The target is a putative pre-16S rRNA nuclease from bacteria. The site is largely helical and rich in arginine, with acidic residues and a neighbouring hydrophobic patch of strand.

Target sequence: MTVDFARRRGRVLGVDLGLQRTGLALSDELGLTTRGLDNLVPRSRAEDVAFLVALCREHGVVDVAVGLPLMPRSGDDSPMARRARGFAAALDDALKAAGLDVFVHLVDERGTSKEAAQRLVASDTKKRRRKELIDSEAARLLTEDVLARRR

Starting antibody Fv: VH: QVQLVESGGGVVQPGRSLRLSCAASGFSFKFYHMHWVRQAPGKGLEWVAVMRAYRGGTDYVDSVKGRFTISRDNSKNTLYLQMNRLRAEDTAVYYCAREDFVEGPNDPYDQDAGLDVWGQGTTVTVSS VL: DIQMTQSPSSLSASVGDRVTITCRASQGISNDLGWYQQKPGKAPKRLIYAASSLESGVPSRFSGSGSGTEFTLTISSVQPEDFVTYYCLQYSRSRFTFGGGTKVEIK

Predicted complex (target, then binder):
């Protein structure tokens, strides 16, 4: 049996939920590159979901990667993982209600913030600037995880 | 319309097996923790098991551990309960229930809220 | 496991009476407690979540209070449809636990 991993056409949006800032990243249409977007300052779940639905429509997003911060060792649920699941569920419902064909993925993000910080240090980014970019870099890693699944 | 519908109940002899199903519709099933709760005739509610939304996390009441297996198939929006080595005390109405997400006053994204949506139940009778 | 002691197991009341039902948890559960109503032959219905938050569509005569280990459901003026069974549920741990139930009967 030949399994054809045909490339999905359209962008991937990465979402790294946080209490103070939500990191965002977006791929190009072919899934070859990713870039960080401005952080979202959380409001209500409904408002933030509506913002992301509009973003998905505007940019032709076909996949959303929502980070899932499970407990480091056990992989059990955590307060932050619960927030991620509730957000993903609400986003999925809103995308369907808007008539958009977008798949919402939960992506295990254990270690993602550490890897994002390491990338920024490797790029010789100043310490203050690294703090500003850590959330969007973590979101880029989530975006890249989904893109890798297309191959 | 959010809905849960159980099926697969019946009358069986002790030591036999049954598999219950719970069909979900009207919500994004794959993101919700799902539960089984049972009620023996004339008795109170007893929590049986949970199936987490990811990584297949499960937990069970002690009286069924090792005999019952909860599982889910997100592609079919269906929760299952495989019940092996059934005993007379397993006789009950079995309910499927969804674990809720609500906004709280201190966290607009998350508040633990318990079980919000229940199915109508399916009856399991274990008798010789 | 957390034990939930619900009392009384039954009570009698007349229409219009104030009814109080209590649940005690064997360990602290913060406000991770819900109250459920069950009519004969029907699935339970959530009335209260987070100890005191009223479910949408539930009449305002129902209220919940408490935190930690002691919780109360109050029906301020019981109505004919309220003569059914009530359960508390703790959901503070992965294993949920119901109270034993309280049957509210017409006097």
């Amino acid at each position: 049996m030949t399994v054809d991993f045909a490339r999905r056409r359209g962008r991937v949006l990465g979402v790294d939920l946080g209490l103070q800032r939500t990191g965002l990243a977006l791929s190009d249409e072919l899934g070859l590159t990713t870039r960080g977007l401005d952080n979202l300052v959380p409001r209500s779940r409904a408002e933030d979901v509506a913002f992301l639905v509009a973003l998905c429509r505007e940019h032709g997003v076909v996949d959303v990667a929502v980070g899932l911060p499970l407990m480091p060792r056990s992989g059990d649920d955590s307060p932050m993982a619960r927030r991620a699941r509730g957000f993903a569920a609400a986003l999925d419902d809103a995308l369907k209600a808007a008539g958009l064909d977008v798949f919402v993925h939960l992506v295990d993000e254990r270690g993602t913030s550490k890897e994002a910080a390491q990338r920024l240090v490797a790029s010789d980014t100043k310490k203050r600037r690294r703090k500003e970019l850590i959330d969007s870099e973590a979101a880029r890693l989530l975006t890249e995880d989904v893109l890798a699944r297309r191959r | 319309q959010v809905q849960l519908v159980e099926s697969g109940g019946g009358v069986v002899q002790p030591g036999r097996s049954l598999r219950l199903s719970c069909a979900a519709s009207g919500f994004s099933f794959k993101f919700y923790h799902m539960h089984w709760v049972r009620q023996a005739p004339g008795k109170g509610l007893e929590w049986v098991a949970v199936m987490r939304a990811y990584r297949g996390g499960t937990d069970y009441v002690d009286s069924v551990k090792g005999r019952f297996t909860i599982s889910r198939d997100n592609s079919k929006n269906t929760l299952y309960l495989q019940m092996n080595r059934l005993r007379a005390e397993d006789t009950a109405v079995y309910y499927c229930a969804r674990e809720d997400f609500v906004e709280g006053p201190n966290d607009p994204y998350d508040q633990d809220a318990g079980l919000d949506v229940w199915g109508q139940g399916t009856t399991v009778t274990v008798s010789s | 496991d957390i034990q939930m002691t619900q009392s009384p197991s039954s009570l009698s009341a007349s229409v219009g009476d104030r009814v109080t039902i209590t649940c005690r948890a064997s360990q602290g559960i913060s406000n991770d407690l819900g109250w459920y109503q069950q009519k004969p032959g029907k699935a339970p219905k959530r009335l209260i979540y987070a100890a005191s938050s009223l479910e949408s569509g539930v009449p305002s005569r129902f209220s919940g209070s408490g935190s930690g280990t002691e919780f109360t459901l109050t029906i301020s003026s019981v109505q004919p449809e309220d003569f059914v069974t009530y359960y508390c549920l703790q959901y503070s741990r992965s294993r949920f636990t119901f109270g034993g139930g309280t049957k509210v009967e017409i006097k």

Every structure and binding outcome here is predicted by computer, and none is measured. Numbering runs sequentially along each chain rather than by an antibody scheme. The binder has a heavy chain (HC) and a light chain (LC); residues without a chain prefix belong to the target.

HC Phe31 lies against Ala88, Ala89, Asp92, Val104 and Leu106, and HC Phe101 against Arg85, Gly86 and Ala89. HC Asp107 pairs with Arg83, and HC Tyr109 hydrogen-bonds to Asp48. With HC Phe31→Pro, Phe101→Ile, Asp107→Leu and Tyr109→Phe, is binding expected to be kept, gained or lost?

A large loss is predicted, with no reliable pose. Removing aromatic packing, a salt bridge and a hydroxyl together is probably too much, though no single replacement can be blamed.

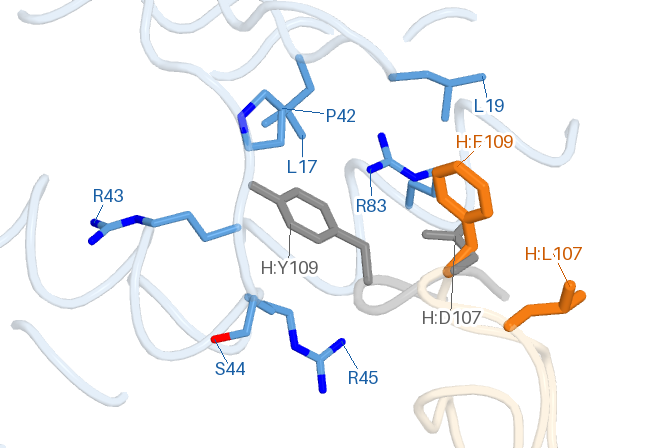
HC Tyr109→Phe and Asp107→Leu are overlaid on the earlier pose near Arg45 and Arg83, with old side chains gray, new ones orange and target residues blue. Only one of the repeated predictions is pictured each time, with dashes for its possible hydrogen bonds; the text follows the consensus of the predictions, so the two can differ.

HC Ser28, in CDR-H1, hydrogen-bonds to Asp92 and Asp93. Is HC Ser28→Arg beneficial, detrimental or neutral?

It is predicted to be strongly detrimental, and the binder cannot be placed with confidence. Arginine complements the aspartates in charge but may be too long for this spot.

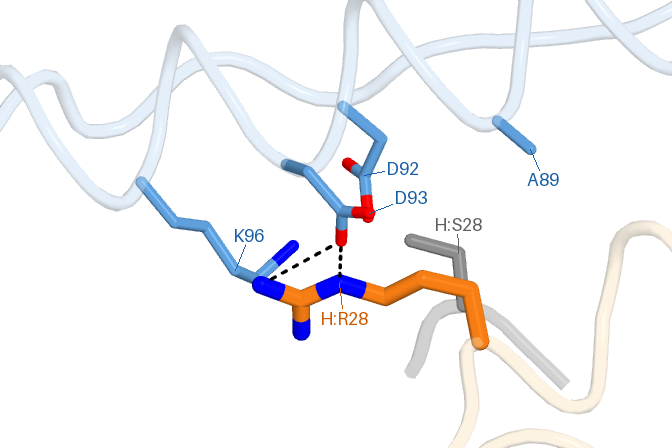
HC Ser28→Arg beside Asp92, Asp93 and Lys96.

HC His33 hydrogen-bonds to Asp77 and Arg85. What does HC His33→Phe do to binding?

It greatly impairs predicted binding, leaving no trustworthy pose. A phenyl ring cannot make those hydrogen bonds, which suggests that polarity matters here.

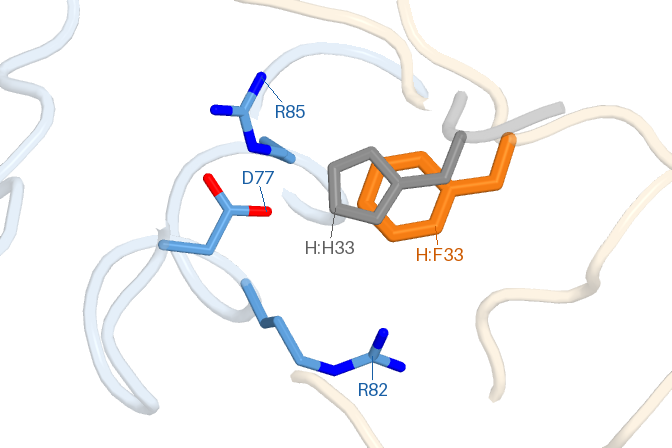
HC His33→Phe beside Asp77, Arg82 and Arg85.

HC Lys30 hydrogen-bonds to the backbone of Val104. With HC Lys30→Arg, does the binder become less sticky?

No, it is predicted to be stickier, and this becomes the running best. Arginine keeps the backbone bond, rests against Phe103 and forms a salt bridge with Asp92. Its broad guanidinium seems to tie strand and helix together, outweighing the nearby positive charge of Lys96.

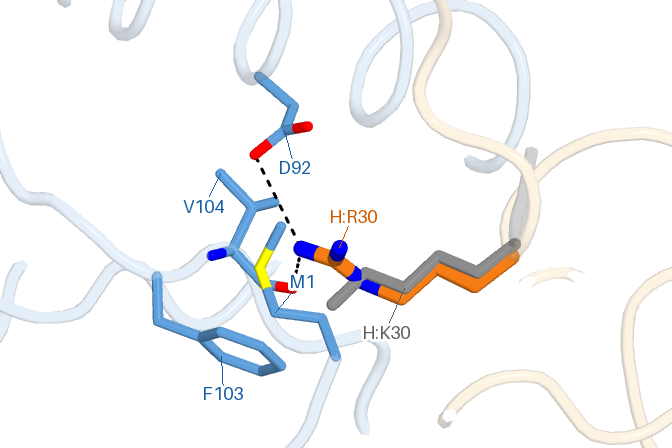
HC Lys30→Arg with Asp92, Phe103 and Val104.

HC Ala53 in CDR-H2 grazes Arg85, and HC Gln111 in CDR-H3 grazes Arg82. Is the variant with HC Ala53→Ser and Gln111→Ile stronger or weaker than the running best?

It is modelled as stronger, and both replacements carry forward. The serine still only grazes Arg85, and the isoleucine has no lasting contact, although HC Asp110 now leans on Arg83. These contacts do not clearly explain the gain.

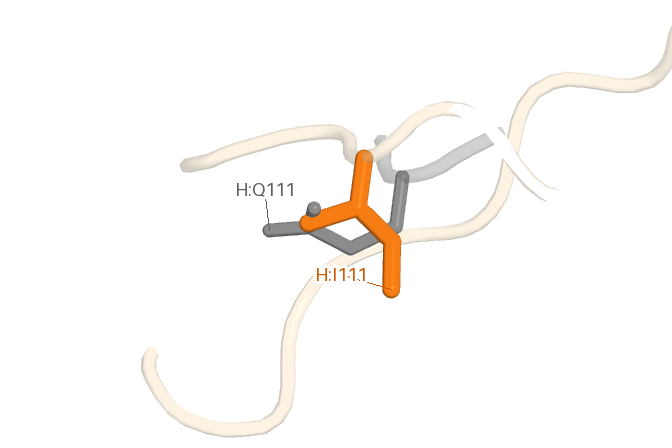
HC Gln111→Ile, with no target residue near enough to draw.

HC Ser53 brushes Arg85, while the backbone of HC Pro108 hydrogen-bonds to Arg83. Should we expect HC Ser53→Gly with Pro108→Arg to keep, gain or lose binding?

The pair is expected to lose binding. Glycine makes no stable contact, the arginine only skims Leu19 and Arg83, and HC Arg55 now sits near Arg110. Looser loops and repulsion between positive charges may both contribute.

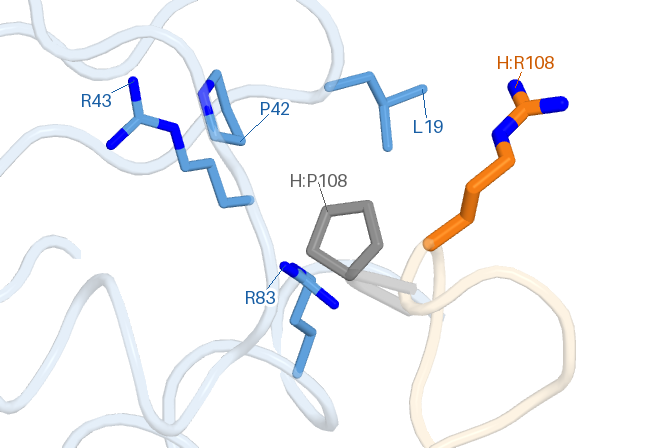
HC Pro108→Arg near Leu19, Arg43 and Arg83.

HC His33 bonds to Asp77 and Arg85, and HC Tyr54 touches Leu70 and Asp77. HC Asp110 pairs with Arg45, and HC Asp112 with Arg82. Are HC His33→Tyr, Tyr54→Arg, Asp110→Met and Asp112→Glu together beneficial, detrimental or neutral?

The prediction is strongly detrimental. Tyrosine keeps the Asp77 bond and glutamate the Arg82 bridge, but the new arginine finds no partner. Arg45 loses its bridges to HC positions 110 and 103, and several Arg85 contacts disappear, which together probably explains the drop.

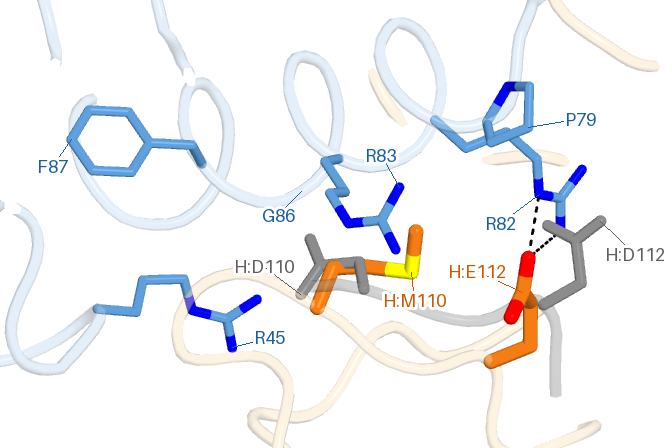
HC Asp110→Met and Asp112→Glu near Arg45, Arg82 and Arg83.

HC Tyr54 touches Leu70 and Asp77, and HC Phe101 lies on Arg85 and Gly86; HC Arg55 and HC Ala113 have no stable contacts. What do HC Tyr54→Val, Arg55→Gly, Phe101→Leu and Ala113→Ser do to binding?

They enhance predicted binding, and all join the running best. Valine nestles against Leu68 and Leu106 while its backbone bonds to Arg85, and glycine's backbone bonds to Arg110. Leucine preserves the old packing, and the new serine stays clear of the target. HC Ser53 gains a bond to Arg85 as HC Phe31 and HC His33 lose theirs. A closer-fitting CDR-H2 with less positive charge is a plausible cause, but no replacement is tested alone.

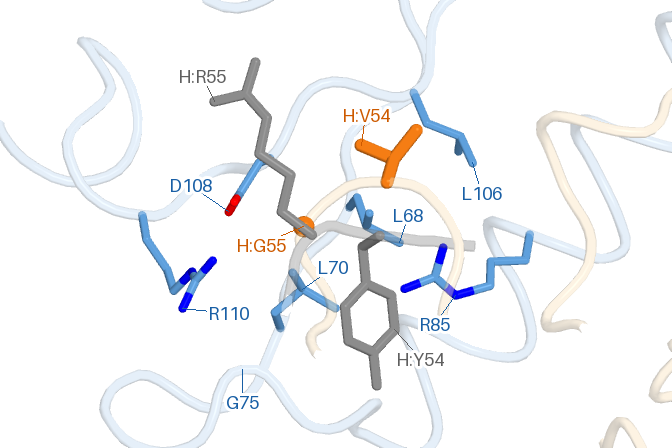
HC Tyr54→Val and Arg55→Gly with Leu68, Arg85, Leu106 and Arg110.

HC Ser28 bonds to Asp92 and Asp93, and HC Ser53 to Arg85. HC Val54 meets Leu68 and Leu106, and HC Ile111 now lies along Arg82 and Arg83. With HC Ser28→Thr, Ser53→Ile, Val54→Trp and Ile111→Leu, is the binder less sticky?

Yes, it is predicted to be less sticky. Threonine bonds only to Asp92, isoleucine trades the Arg85 bond for packing, tryptophan leaves Leu106 for the Gly75–Asp77 loop, and leucine shifts to Gly86. The new contacts apparently fail to repay those lost.

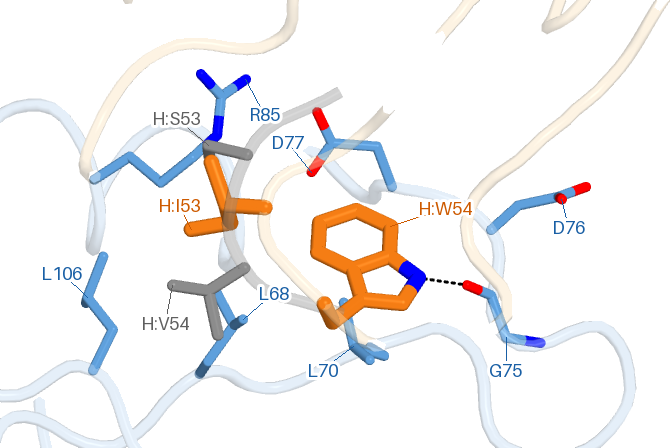
HC Val54→Trp and Ser53→Ile with Leu68, Leu70, Asp77 and Arg85.

Consider HC Ile111→Tyr alone, where isoleucine rests on Arg82 and Arg83. Is this a stronger binder than the running best, or a weaker one?

It is computed to be weaker. Tyrosine touches the same arginines, so the contacts leave the loss unexplained.

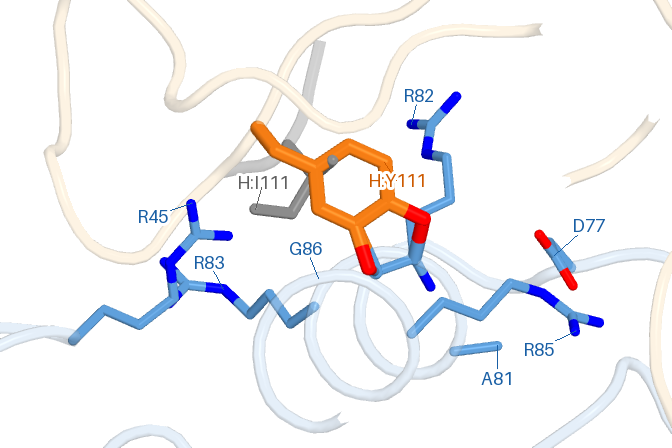
HC Ile111→Tyr beside Arg82 and Arg83.

HC Ser28 and HC Arg30 both engage Asp92, HC Phe31 spans helix and strand, and HC Leu101 covers Arg85 and Gly86. Do HC Ser28→Thr, Arg30→Ser, Phe31→Tyr and Leu101→Phe keep, gain or lose binding?

A large loss is expected, and no dependable pose emerges. Serine cannot form the salt bridge, and tyrosine may push a hydroxyl into a hydrophobic patch, but these effects cannot be separated.

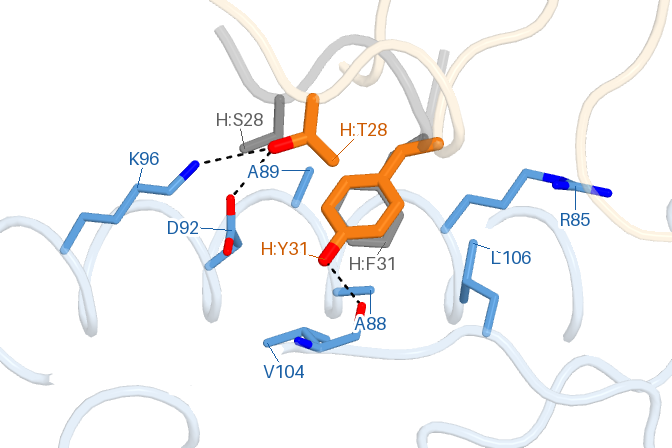
HC Phe31→Tyr and Ser28→Thr near Ala89, Asp92 and Val104.

HC Phe31 contacts Ala88, Ala89, Asp92, Val104 and Leu106. Would you call HC Phe31→Val beneficial, detrimental or neutral?

It is predicted to be detrimental. Valine reaches only Ala89 and Leu106, suggesting that this patch needs the ring's size as well as its hydrophobicity.

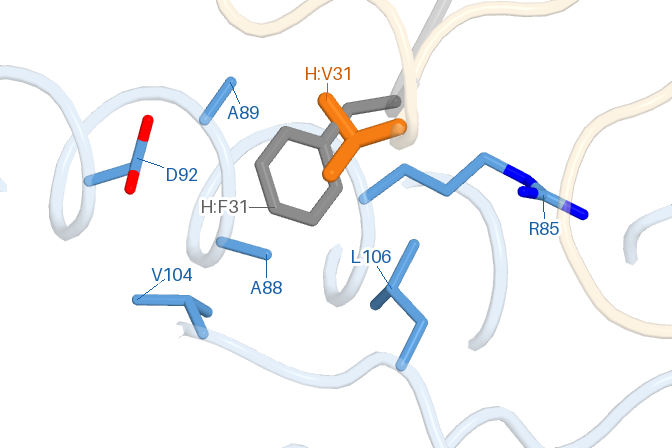
HC Phe31→Val with Ala88, Ala89, Val104 and Leu106.

HC Tyr32 rests on Ala89. How does HC Tyr32→Val affect binding?

It impairs modelled binding. Valine loses touch with the target and HC Val54 leaves Leu68, although CDR-H3 picks up Pro42 and Leu17. The ring may help position the neighbouring loops.

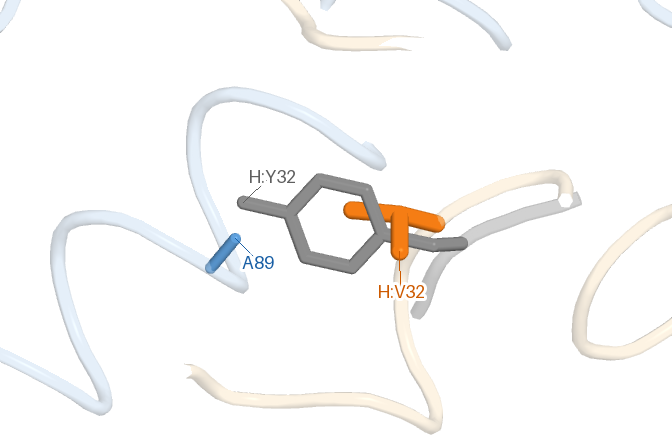
HC Tyr32→Val beside Ala89.

HC Asp110 now only brushes Arg83, while HC Ile111 lies on Arg82 and Arg83. Do HC Asp110→Glu and Ile111→Glu make the binder less sticky?

Yes, the prediction is less sticky. HC Glu110 remains marginal, while HC Glu111 bridges to Arg45 and keeps Arg82 but gives up Arg83. Nonpolar packing along the arginines may be worth more here than another charge pair.

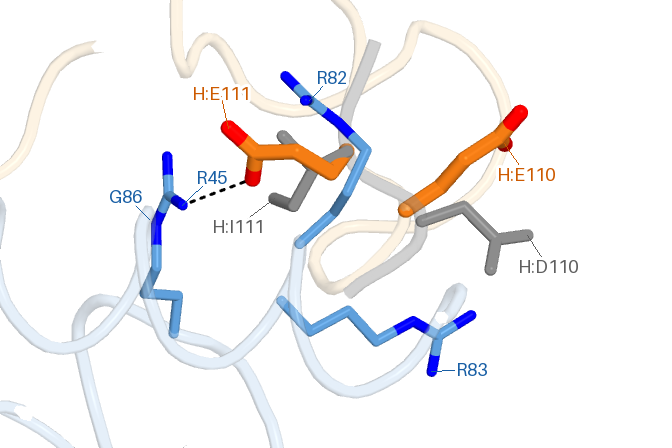
HC Ile111→Glu and Asp110→Glu near Arg45, Arg82 and Arg83.

HC Glu103 forms a salt bridge with Arg45, and HC Ile111 contacts Arg82 and Arg83. Do HC Glu103→Tyr and Ile111→Tyr give a stronger or a weaker binder?

It is predicted to be much weaker. HC Tyr103 touches Arg45 without pairing, HC Tyr111 meets Pro79 and Arg82, and HC Asp107 loses its Arg83 bridge. Since HC Ile111→Tyr alone costs less, removing the glutamate probably adds to the damage.

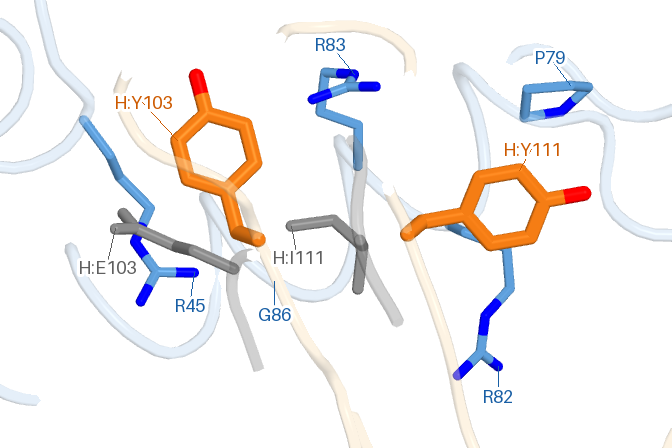
HC Ile111→Tyr and Glu103→Tyr near Arg45, Pro79 and Arg82.

HC Ser28 bonds to Asp92 and Asp93, and HC Ile111 covers Arg82 and Arg83. With HC Ser28→Gln and Ile111→Leu, is binding kept, gained or lost?

A loss is predicted. Glutamine holds both aspartates and adds a bond to the Ala89 backbone, but leucine retains only Arg82. Bonds around Arg85 rearrange, and HC Tyr32 leaves Ala89. The lost packing may outweigh the extra bond.

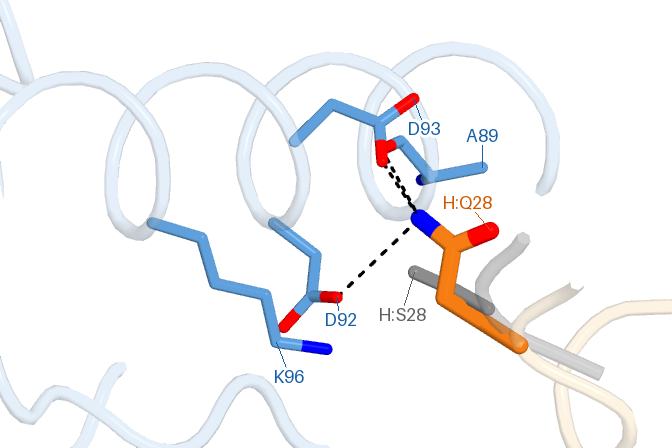
HC Ser28→Gln with Ala89, Asp92 and Asp93.

HC Arg30 engages Asp92, Phe103 and Val104, and HC Tyr32 touches Ala89. HC Ser53 and HC Leu101 both meet Arg85. Is the combination of HC Arg30→Lys, Tyr32→Val, Ser53→Asp and Leu101→Met beneficial, detrimental or neutral?

It is computed to be strongly detrimental. Aspartate gains a bridge to Arg85, but lysine scarcely reaches Val104, valine makes no lasting contact, and methionine keeps only Gly86. The loss fits the earlier single replacements, which favor HC Arg30 and HC Tyr32.

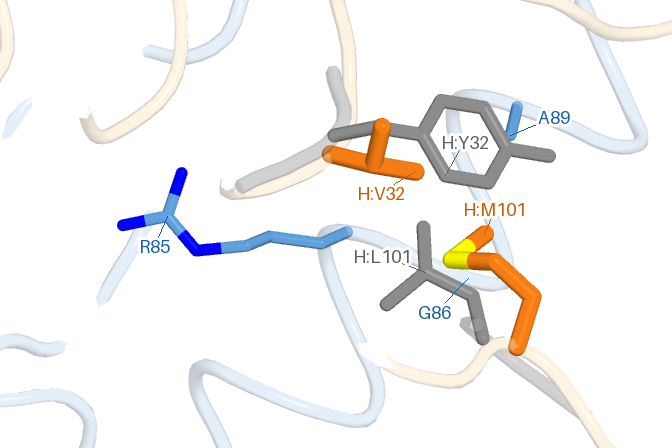
HC Leu101→Met and Tyr32→Val near Arg85, Gly86 and Ala89.

The overall best design carries HC Lys30→Arg, Ala53→Ser, Tyr54→Val, Arg55→Gly, Phe101→Leu, Gln111→Ile and Ala113→Ser, with LC unchanged. It is predicted to bind far better than the start, through a confidently modelled interface.

Final sequence: VH: QVQLVESGGGVVQPGRSLRLSCAASGFSFRFYHMHWVRQAPGKGLEWVAVMRSVGGGTDYVDSVKGRFTISRDNSKNTLYLQMNRLRAEDTAVYYCAREDLVEGPNDPYDIDSGLDVWGQGTTVTVSS VL: DIQMTQSPSSLSASVGDRVTITCRASQGISNDLGWYQQKPGKAPKRLIYAASSLESGVPSRFSGSGSGTEFTLTISSVQPEDFVTYYCLQYSRSRFTFGGGTKVEIK

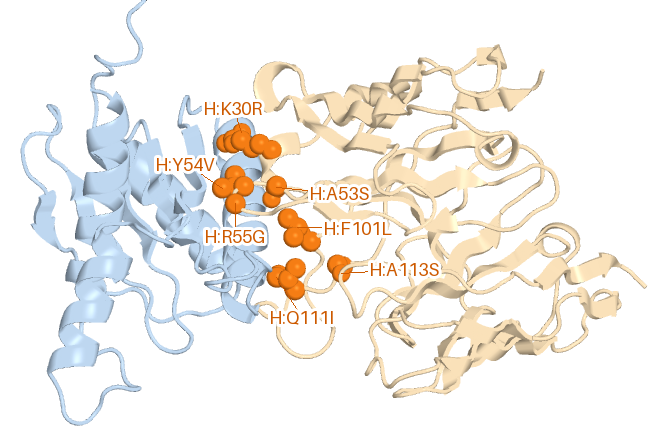
The final complex, with the target pale blue, the binder pale orange and the changed side chains as orange spheres.

What, then, does this target want? The predictions favor an interface carried by the HC loops. In CDR-H1, they favor a small hydrogen-bonding serine at 28 for Asp92 and Asp93, arginine at 30 to link Asp92 with the strand, aromatic rings at 31 and 32, and a polar histidine at 33 for Asp77. In CDR-H2, they favor compact serine, valine and glycine at 53 to 55, though the evidence comes only from combined replacements.

In CDR-H3, they favor meeting the target's arginines with both charge and packing: HC Glu103 and HC Asp107 supply salt bridges, HC Leu101 and HC Ile111 supply aliphatic surface, and HC Tyr109 lies against Arg45 and Arg83 while bonding to Asp48. They discourage long side chains at HC 28, shrinking the CDR-H1 rings, removing those CDR-H3 acids, adding positive charge near the arginines, and trading established packing for a new salt bridge.